# Substitutions in a minibinder against a helicase loader/inhibitor

The target was a replicative helicase loader/inhibitor from Bacillota, possibly a single domain of it. Its site was a largely helical surface, with small and nonpolar residues lying among charged ones.

Target sequence: MKREDVIKLMSVLRGAYPQFYRDVGRQEALDTISLWTDMFAEDDAAIVAAAVKALIATDSKGYPPHIGAVKAKIRQLTERPKMAPQEAWGLVWRAVQRSAYNSREEFKRLPPMLRRLVGTPEQLKAWARMDANTVQSVIGSNFQRSYQERAKQEAEFQALPGDIKQMIGGLAERLALEEST

Starting binder, 73 residues: SPLKVNGRNVMSEEQLAEFVKDFSDEEKKEVEEARQELLETGSKEAYEEYLLKSFLHGKGNGDFLWKFFFLNN

Predicted starting complex, target first:
Amino acid sequence: MKREDVIKLMSVLRGAYPQFYRDVGRQEALDTISLWTDMFAEDDAAIVAAAVKALIATDSKGYPPHIGAVKAKIRQLTERPKMAPQEAWGLVWRAVQRSAYNSREEFKRLPPMLRRLVGTPEQLKAWARMDANTVQSVIGSNFQRSYQERAKQEAEFQALPGDIKQMIGGLAERLALEEST
Amino acid sequence: SPLKVNGRNVMSEEQLAEFVKDFSDEEKKEVEEARQELLETGSKEAYEEYLLKSFLHGKGNGDFLWKFFFLNN
Repeated sequence: MKREDVIKLMSVLRGAYPQFYRDVGRQEALDTISLWTDMFAEDDAAIVAAAVKALIATDSKGYPPHIGAVKAKIRQLTERPKMAPQEAWGLVWRAVQRSAYNSREEFKRLPPMLRRLVGTPEQLKAWARMDANTVQSVIGSNFQRSYQERAKQEAEFQALPGDIKQMIGGLAERLALEEST
Repeated sequence: SPLKVNGRNVMSEEQLAEFVKDFSDEEKKEVEEARQELLETGSKEAYEEYLLKSFLHGKGNGDFLWKFFFLNN
């Protein structure tokens, strides 16, 4: 999204939320425009505008959207529906029920994110040998919570500007090297 | 209807007169001068200044800017 598009967007936001933007001075406006231009540099201007319009149209509380809210709306408008936590657990639970003898095959059939959360075929076998009520209540609840958090973290990471994603990736690599030394 | 400058919508003289009708003389002058610079140069920087001046001084006429940018851009 270009700097000119951000200025137009700010005019739209003030039109919708005049009391929040009444006393914006030139320097404050320039700083806000620069921040939003940087944060939305890799986002399509039409999609960002659509996200802001949707947030304005559905707002019942009278608060202007912040950058995080706009990023979340863009993901909602552009991402395909994700599997609900209960559906994700349903797939894992069906795999567990077959994993006394077929844990490797059932593990390979799981979607990649679910395989990462389960960890190993041996985990499916271990759960298959546990009390079914304990697995459904304790393991299932913990799995659904982990799935929800992982999906949120990946969505938040993907919403970051590309230069920030590269910087975070470089920092994570450096920290991993430092731990190993 | 708005004017076109390098594919960008700019307020016509009639639209500008309505937009600035309740501005102070200084506010009106700043917007009119920024618009004139844009019409003369067609530059990206002149367009950005025109938009910024319209935003800064248009706070009392936010409905006009909302309709102009929301419907035409």

The binder's helix 3 lay against a stretch of the target from Arg3 to Leu30, while helix 4 met target residues including Lys8, Val12 and Lys53. All structures and binding outcomes here were computed, not measured. Each variant was made from, and compared with, the best design so far, called the parent.

## Glu48Asp + Lys53Glu + Leu56Ile

Glu48Asp + Lys53Glu + Leu56Ile, all in helix 3, was predicted to be strongly deleterious. Glu53 turned a like-charge encounter with target Arg26 into a salt bridge. However, the shorter Asp48, though still paired with target Arg3, lost its packing there and on Ile7, and approached the target's acidic Glu4. Binder Ile56 also gave up packing against Arg26. These costs may have outweighed the new bridge.

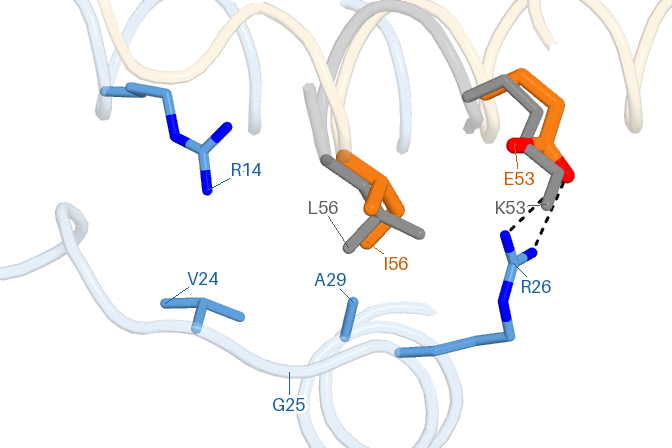
Leu56Ile and Lys53Glu near target Arg14 and Arg26, with old side chains gray, new ones orange and target residues blue. Dashes in these pictures mark polar contacts in a single prediction; only those that persist from model to model count as bonds in the text.

## Tyr47Arg + Leu51Ile + Phe69Leu

By the model, Tyr47Arg + Leu51Ile + Phe69Leu was far less likely to bind. The original residues had all touched target Lys8, and none of their replacements did. Arg47 paired with target Glu4, but the binder shifted, trading its Glu48 and Glu49 salt bridges for others. Uncovering the lysine's hydrocarbon stem was a plausible cost.

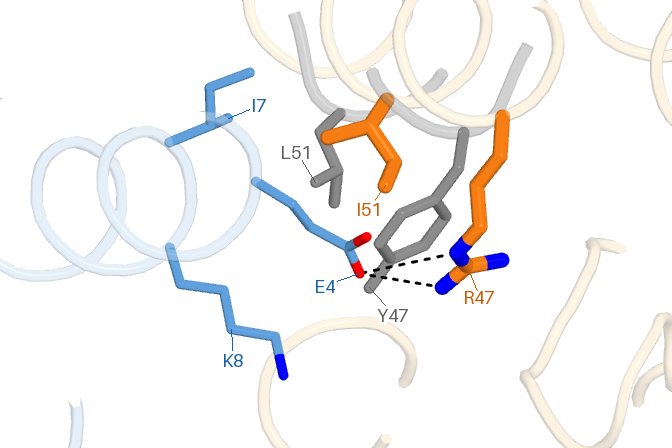
Leu51Ile and Tyr47Arg beside target Glu4, Ile7 and Lys8.

## Leu51Arg + Gly62Ile + Phe70Gln

The prediction for Leu51Arg + Gly62Ile + Phe70Gln was strongly deleterious, and the binder could not be placed reliably. In the parent, Leu51 rested on target Glu4, Ile7 and Lys8, Gly62 grazed target Gly15, and Phe70 met target Lys53. Buried charge, crowding or lost aromatic packing could each have contributed.

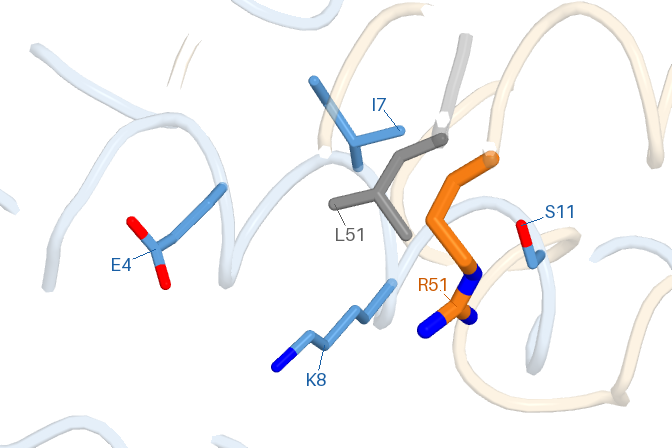
Leu51Arg overlaid on the parent's pose, near target Glu4, Ile7 and Lys8.

## Glu13Lys

Glu13Lys, in helix 1, was predicted to be beneficial, and this variant became the parent. Neither side chain made a lasting contact with the target. Elsewhere, binder Leu65 gained target Val12, and Trp66 moved from target Ile56 to Ala49 and Lys53, while binder Lys59 and Phe70 lost some packing. The contacts did not directly explain the benefit of this remote charge reversal.

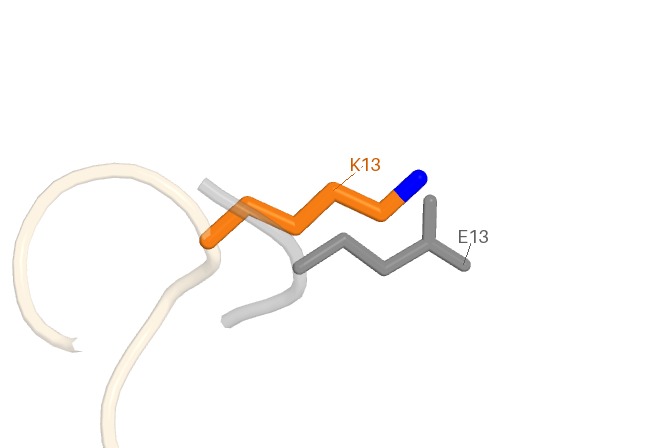
Glu13Lys, with no target residue near enough to draw.

## Ser54Leu + Gly58Asn + Trp66Phe

With Ser54Leu + Gly58Asn + Trp66Phe, the design was more likely to bind, by the model, and all three were carried forward. Leu54, like the serine, only brushed target Ser11. In the loop, Asn58 kept the backbone hydrogen bond to target Arg14 and added one to the backbone of Ser11. In helix 4, Phe66 retained target Ala49 and Lys53 and also reached Val12. The added bond or the smaller ring's fit may have helped, but neither was tested alone.

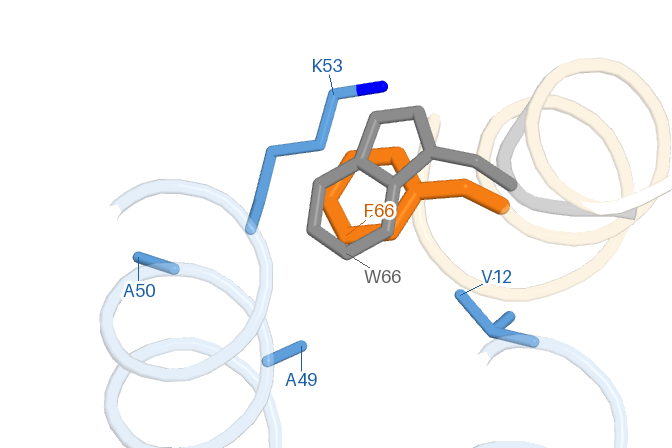
Trp66Phe among target Val12, Ala49, Ala50 and Lys53.

## Asp22Asn + Ser24Thr + Gly62Ala

Asp22Asn + Ser24Thr + Gly62Ala was predicted to be beneficial and gave the next parent. Binder loop positions 22 and 24 had no stable target partner before or after. In helix 4, Ala62 settled against target Gly15 and Ala16, which glycine had only skimmed. A methyl group can fill a shallow gap and stabilize a helix, making alanine the likeliest contributor, though an unproven one.

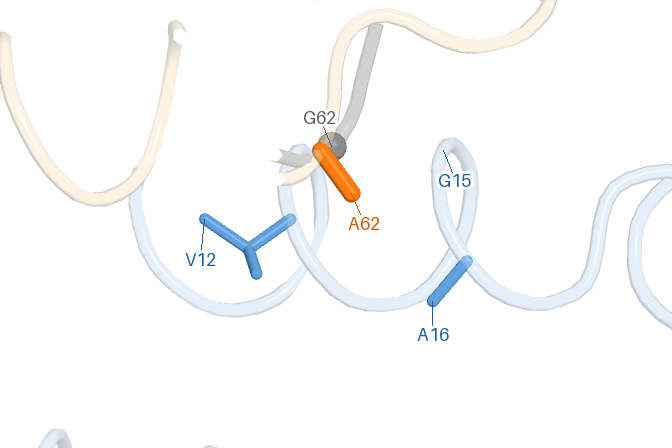
Gly62Ala facing target Val12, Gly15 and Ala16.

## Tyr47Ala + Glu49Gln + Leu56Pro

The model rated Tyr47Ala + Glu49Gln + Leu56Pro far less likely to bind and gave no dependable complex. The substitutions removed a ring that lay on target Glu4 and Lys8, a charge paired with target Arg26, and a leucine touching target Gly25 and Arg26. Proline might also have distorted the end of helix 3.

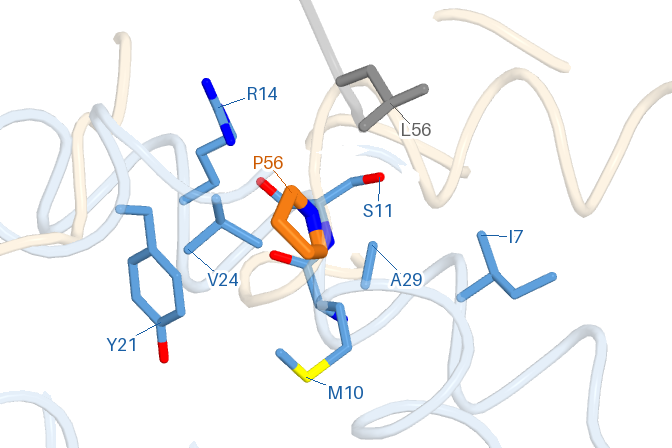
Leu56Pro superimposed on the parent's pose, near target Arg14, Val24 and Ala29.

## Phe23Tyr + Asn58Gln + Ala62Gly

Phe23Tyr + Asn58Gln + Ala62Gly was predicted to be deleterious. Binder position 23 stayed out of the interface, while Gln58 preserved the asparagine's hydrogen bonds and added packing on target Ser11 and Arg14. Gly62, however, lost the close fit to target Gly15 and Ala16, and binder Phe55 lost its hold on Ser11. This was consistent with a useful methyl at position 62, without isolating it.

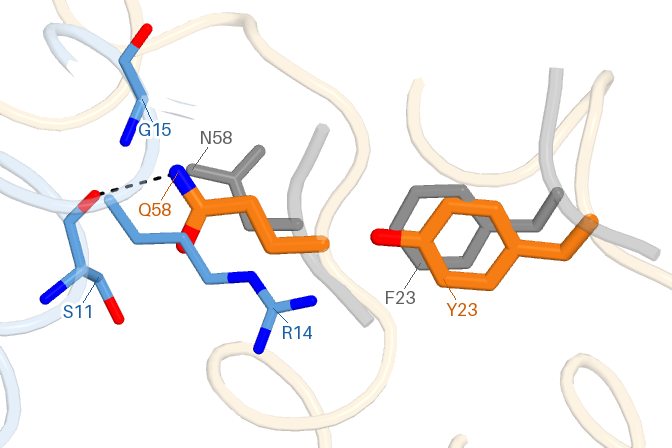
Asn58Gln and Phe23Tyr, shown with target Ser11, Arg14 and Gly15.

## Phe69Gln

On its own, Phe69Gln made the design far less likely to bind, by the model. The helix 4 ring had lain against target Lys8, whereas glutamine found no consistent partner. Other contacts also disappeared, including the salt bridge from binder Asp63 to target Lys53. A flexible polar amide was probably a poor replacement for a broad nonpolar face along the lysine's stem.

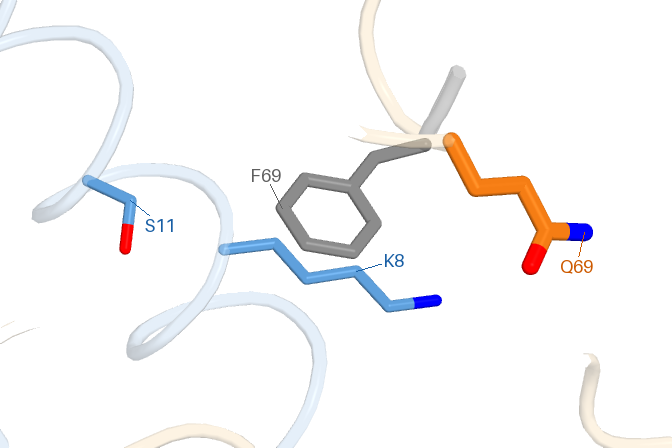
Phe69Gln beside target Lys8 and Ser11.

## Glu48Leu + Phe55Tyr + Leu65Tyr

A strongly deleterious effect was predicted for Glu48Leu + Phe55Tyr + Leu65Tyr, whose bound position was uncertain. Leucine could not preserve the salt bridge to target Arg3. Binder Phe55 had nestled among target Met10, Ser11, Arg14, Val24 and Ala29, where an extra hydroxyl might not fit. Tyr65 may have crowded target Ser11, the leucine's former partner.

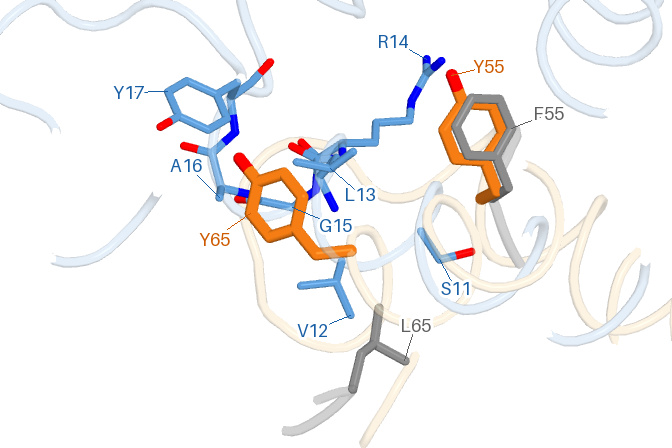
Phe55Tyr and Leu65Tyr overlaid on the parent's pose, along target Ser11 to Tyr17.

## Glu49Asp + Leu52Tyr + Phe69Lys

Glu49Asp + Leu52Tyr + Phe69Lys was much less likely to bind, by the model, and no trustworthy arrangement emerged. Binder Glu49 and Leu52 had both engaged target Arg26, which a shorter acid and a bulkier ring might suit poorly. Lys69 put a positive charge where a ring had covered target Lys8, possibly adding repulsion to lost packing.

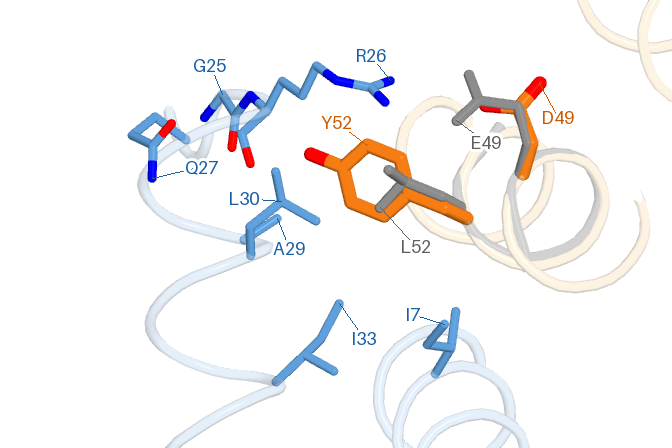
Leu52Tyr and Glu49Asp set on the parent's pose, near target Arg26, Leu30 and Ile33.

## Leu51Ile + Leu52Phe + Asn58Asp

Together, Leu51Ile + Leu52Phe + Asn58Asp were predicted to be strongly deleterious. Ile51 kept the leucine's partners, and Phe52 extended beyond target Arg26 to Ala29, Leu30 and Ile33. But Asp58 bonded to the backbone of target Gly15 instead of Ser11 and Arg14, and binder Phe55 lost its hydrogen bond to target Ser11 and its packing on Val24. The wider coverage apparently could not offset a disturbed center.

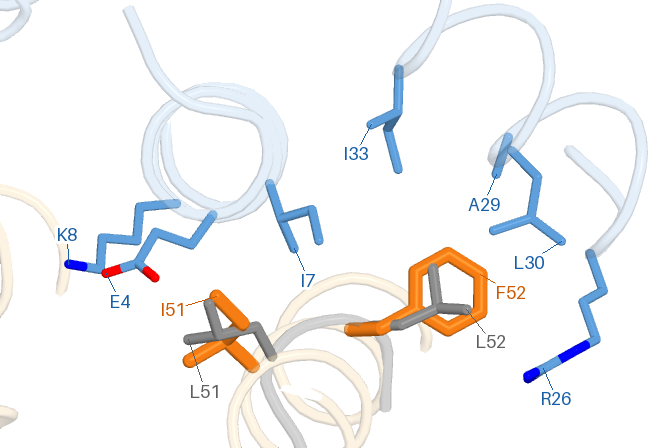
Leu52Phe and Leu51Ile with target Ile7, Lys8, Arg26 and Leu30.

## Leu51Tyr + Leu56His + Phe69Leu

By the model, binding was far less likely after Leu51Tyr + Leu56His + Phe69Leu, and the complex could not be modelled with confidence. Tyrosine may have been too large for the leucine's place against target Glu4, Ile7 and Lys8, and histidine a poor neighbor for target Arg26. Binder position 69 again lost the ring that had covered Lys8.

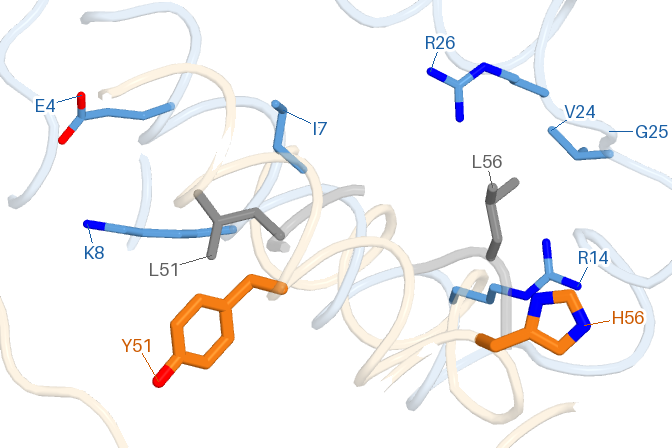
Leu51Tyr and Leu56His superimposed on the parent's pose, near target Ile7, Lys8 and Arg26.

## Arg8Met + Tyr47Phe + Glu48Gln

Arg8Met + Tyr47Phe + Glu48Gln was predicted to be strongly deleterious. In binder strand 2, Met8 lost the salt bridge to target Glu4. Phe47 kept its packing but lacked the hydroxyl for bonding to target Lys8, and Gln48 reduced the salt bridge with target Arg3 to a hydrogen bond. Since packing largely survived, the polar interactions probably mattered as a group.

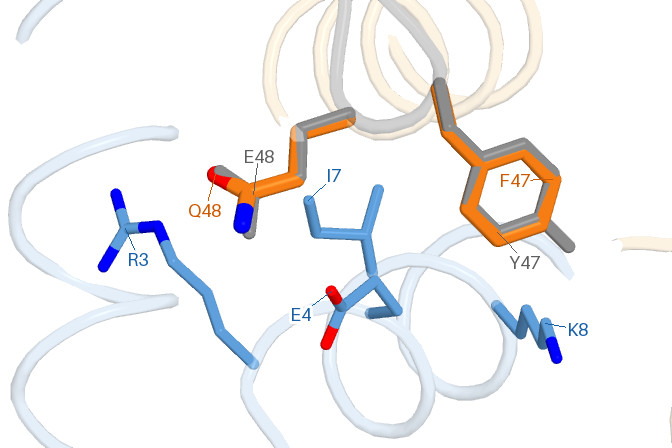
Glu48Gln and Tyr47Phe beside target Arg3, Glu4, Ile7 and Lys8.

## Glu48Val + Phe55Ile + Asn58Glu

The model found Glu48Val + Phe55Ile + Asn58Glu far less likely to bind and left its placement unresolved. Valine removed the charge facing target Arg3, isoleucine probably underfilled the space between target Met10, Arg14 and Val24, and glutamate lacked the asparagine's ability to donate a side-chain hydrogen bond to target Ser11.

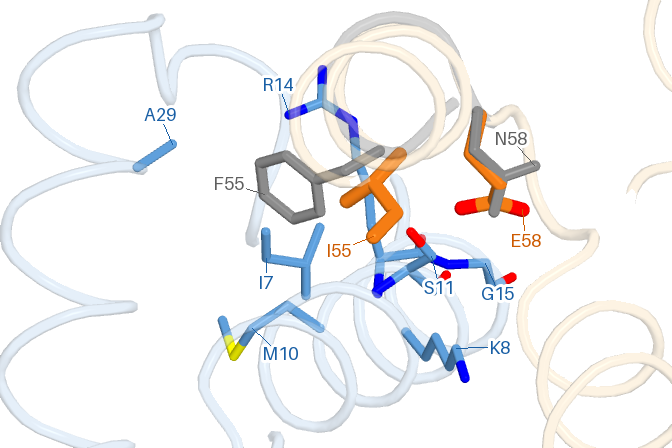
Phe55Ile and Asn58Glu overlaid on the parent's pose, near target Met10, Ser11 and Arg14.

## The resulting design

The best design carried Glu13Lys + Asp22Asn + Ser24Thr + Ser54Leu + Gly58Asn + Gly62Ala + Trp66Phe. By the model, it was far more likely to bind than the start, and its interface was predicted with confidence.

Final sequence: SPLKVNGRNVMSKEQLAEFVKNFTDEEKKEVEEARQELLETGSKEAYEEYLLKLFLHNKGNADFLFKFFFLNN

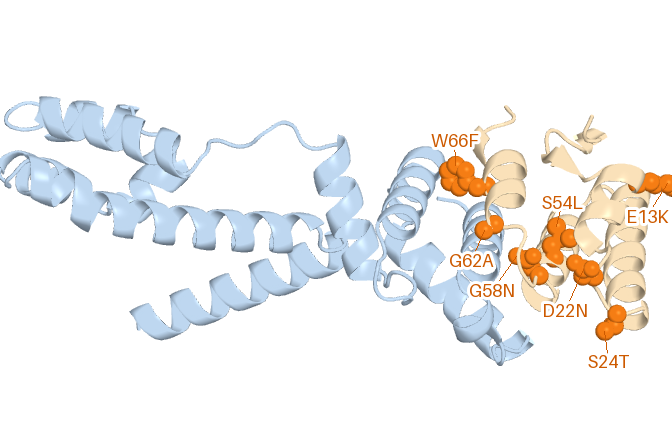
The final complex, with the target pale blue, the binder pale orange and side chains that differ from the start as orange spheres.

## What this target wants from a binder

The predictions favored a nonpolar core, with binder Phe55 between target Met10, Arg14 and Val24, Leu51 on target Ile7, and Tyr47 and Phe69 against target Lys8. Of these, only Phe69 was tested alone. At the rim they favored complementary charges: binder Arg8, Glu48, Glu49 and Asp63 opposite target Glu4, Arg3, Arg26 and Lys53, respectively.

The favored refinements at the interface were modest, and each arrived with other substitutions: an amide at binder position 58 for the backbone of target Ser11, alanine at 62 against target Gly15 and Ala16, and phenylalanine at 66 beside target Val12. Lysine at binder position 13 was also preferred, for no evident structural reason.

The predictions argued most directly against replacing the Phe69 ring with glutamine. They also disfavored combinations that neutralized or shortened the rim's charged residues, put charge or bulk at binder position 51, altered Phe55, placed an acid at 58, or introduced proline into helix 3.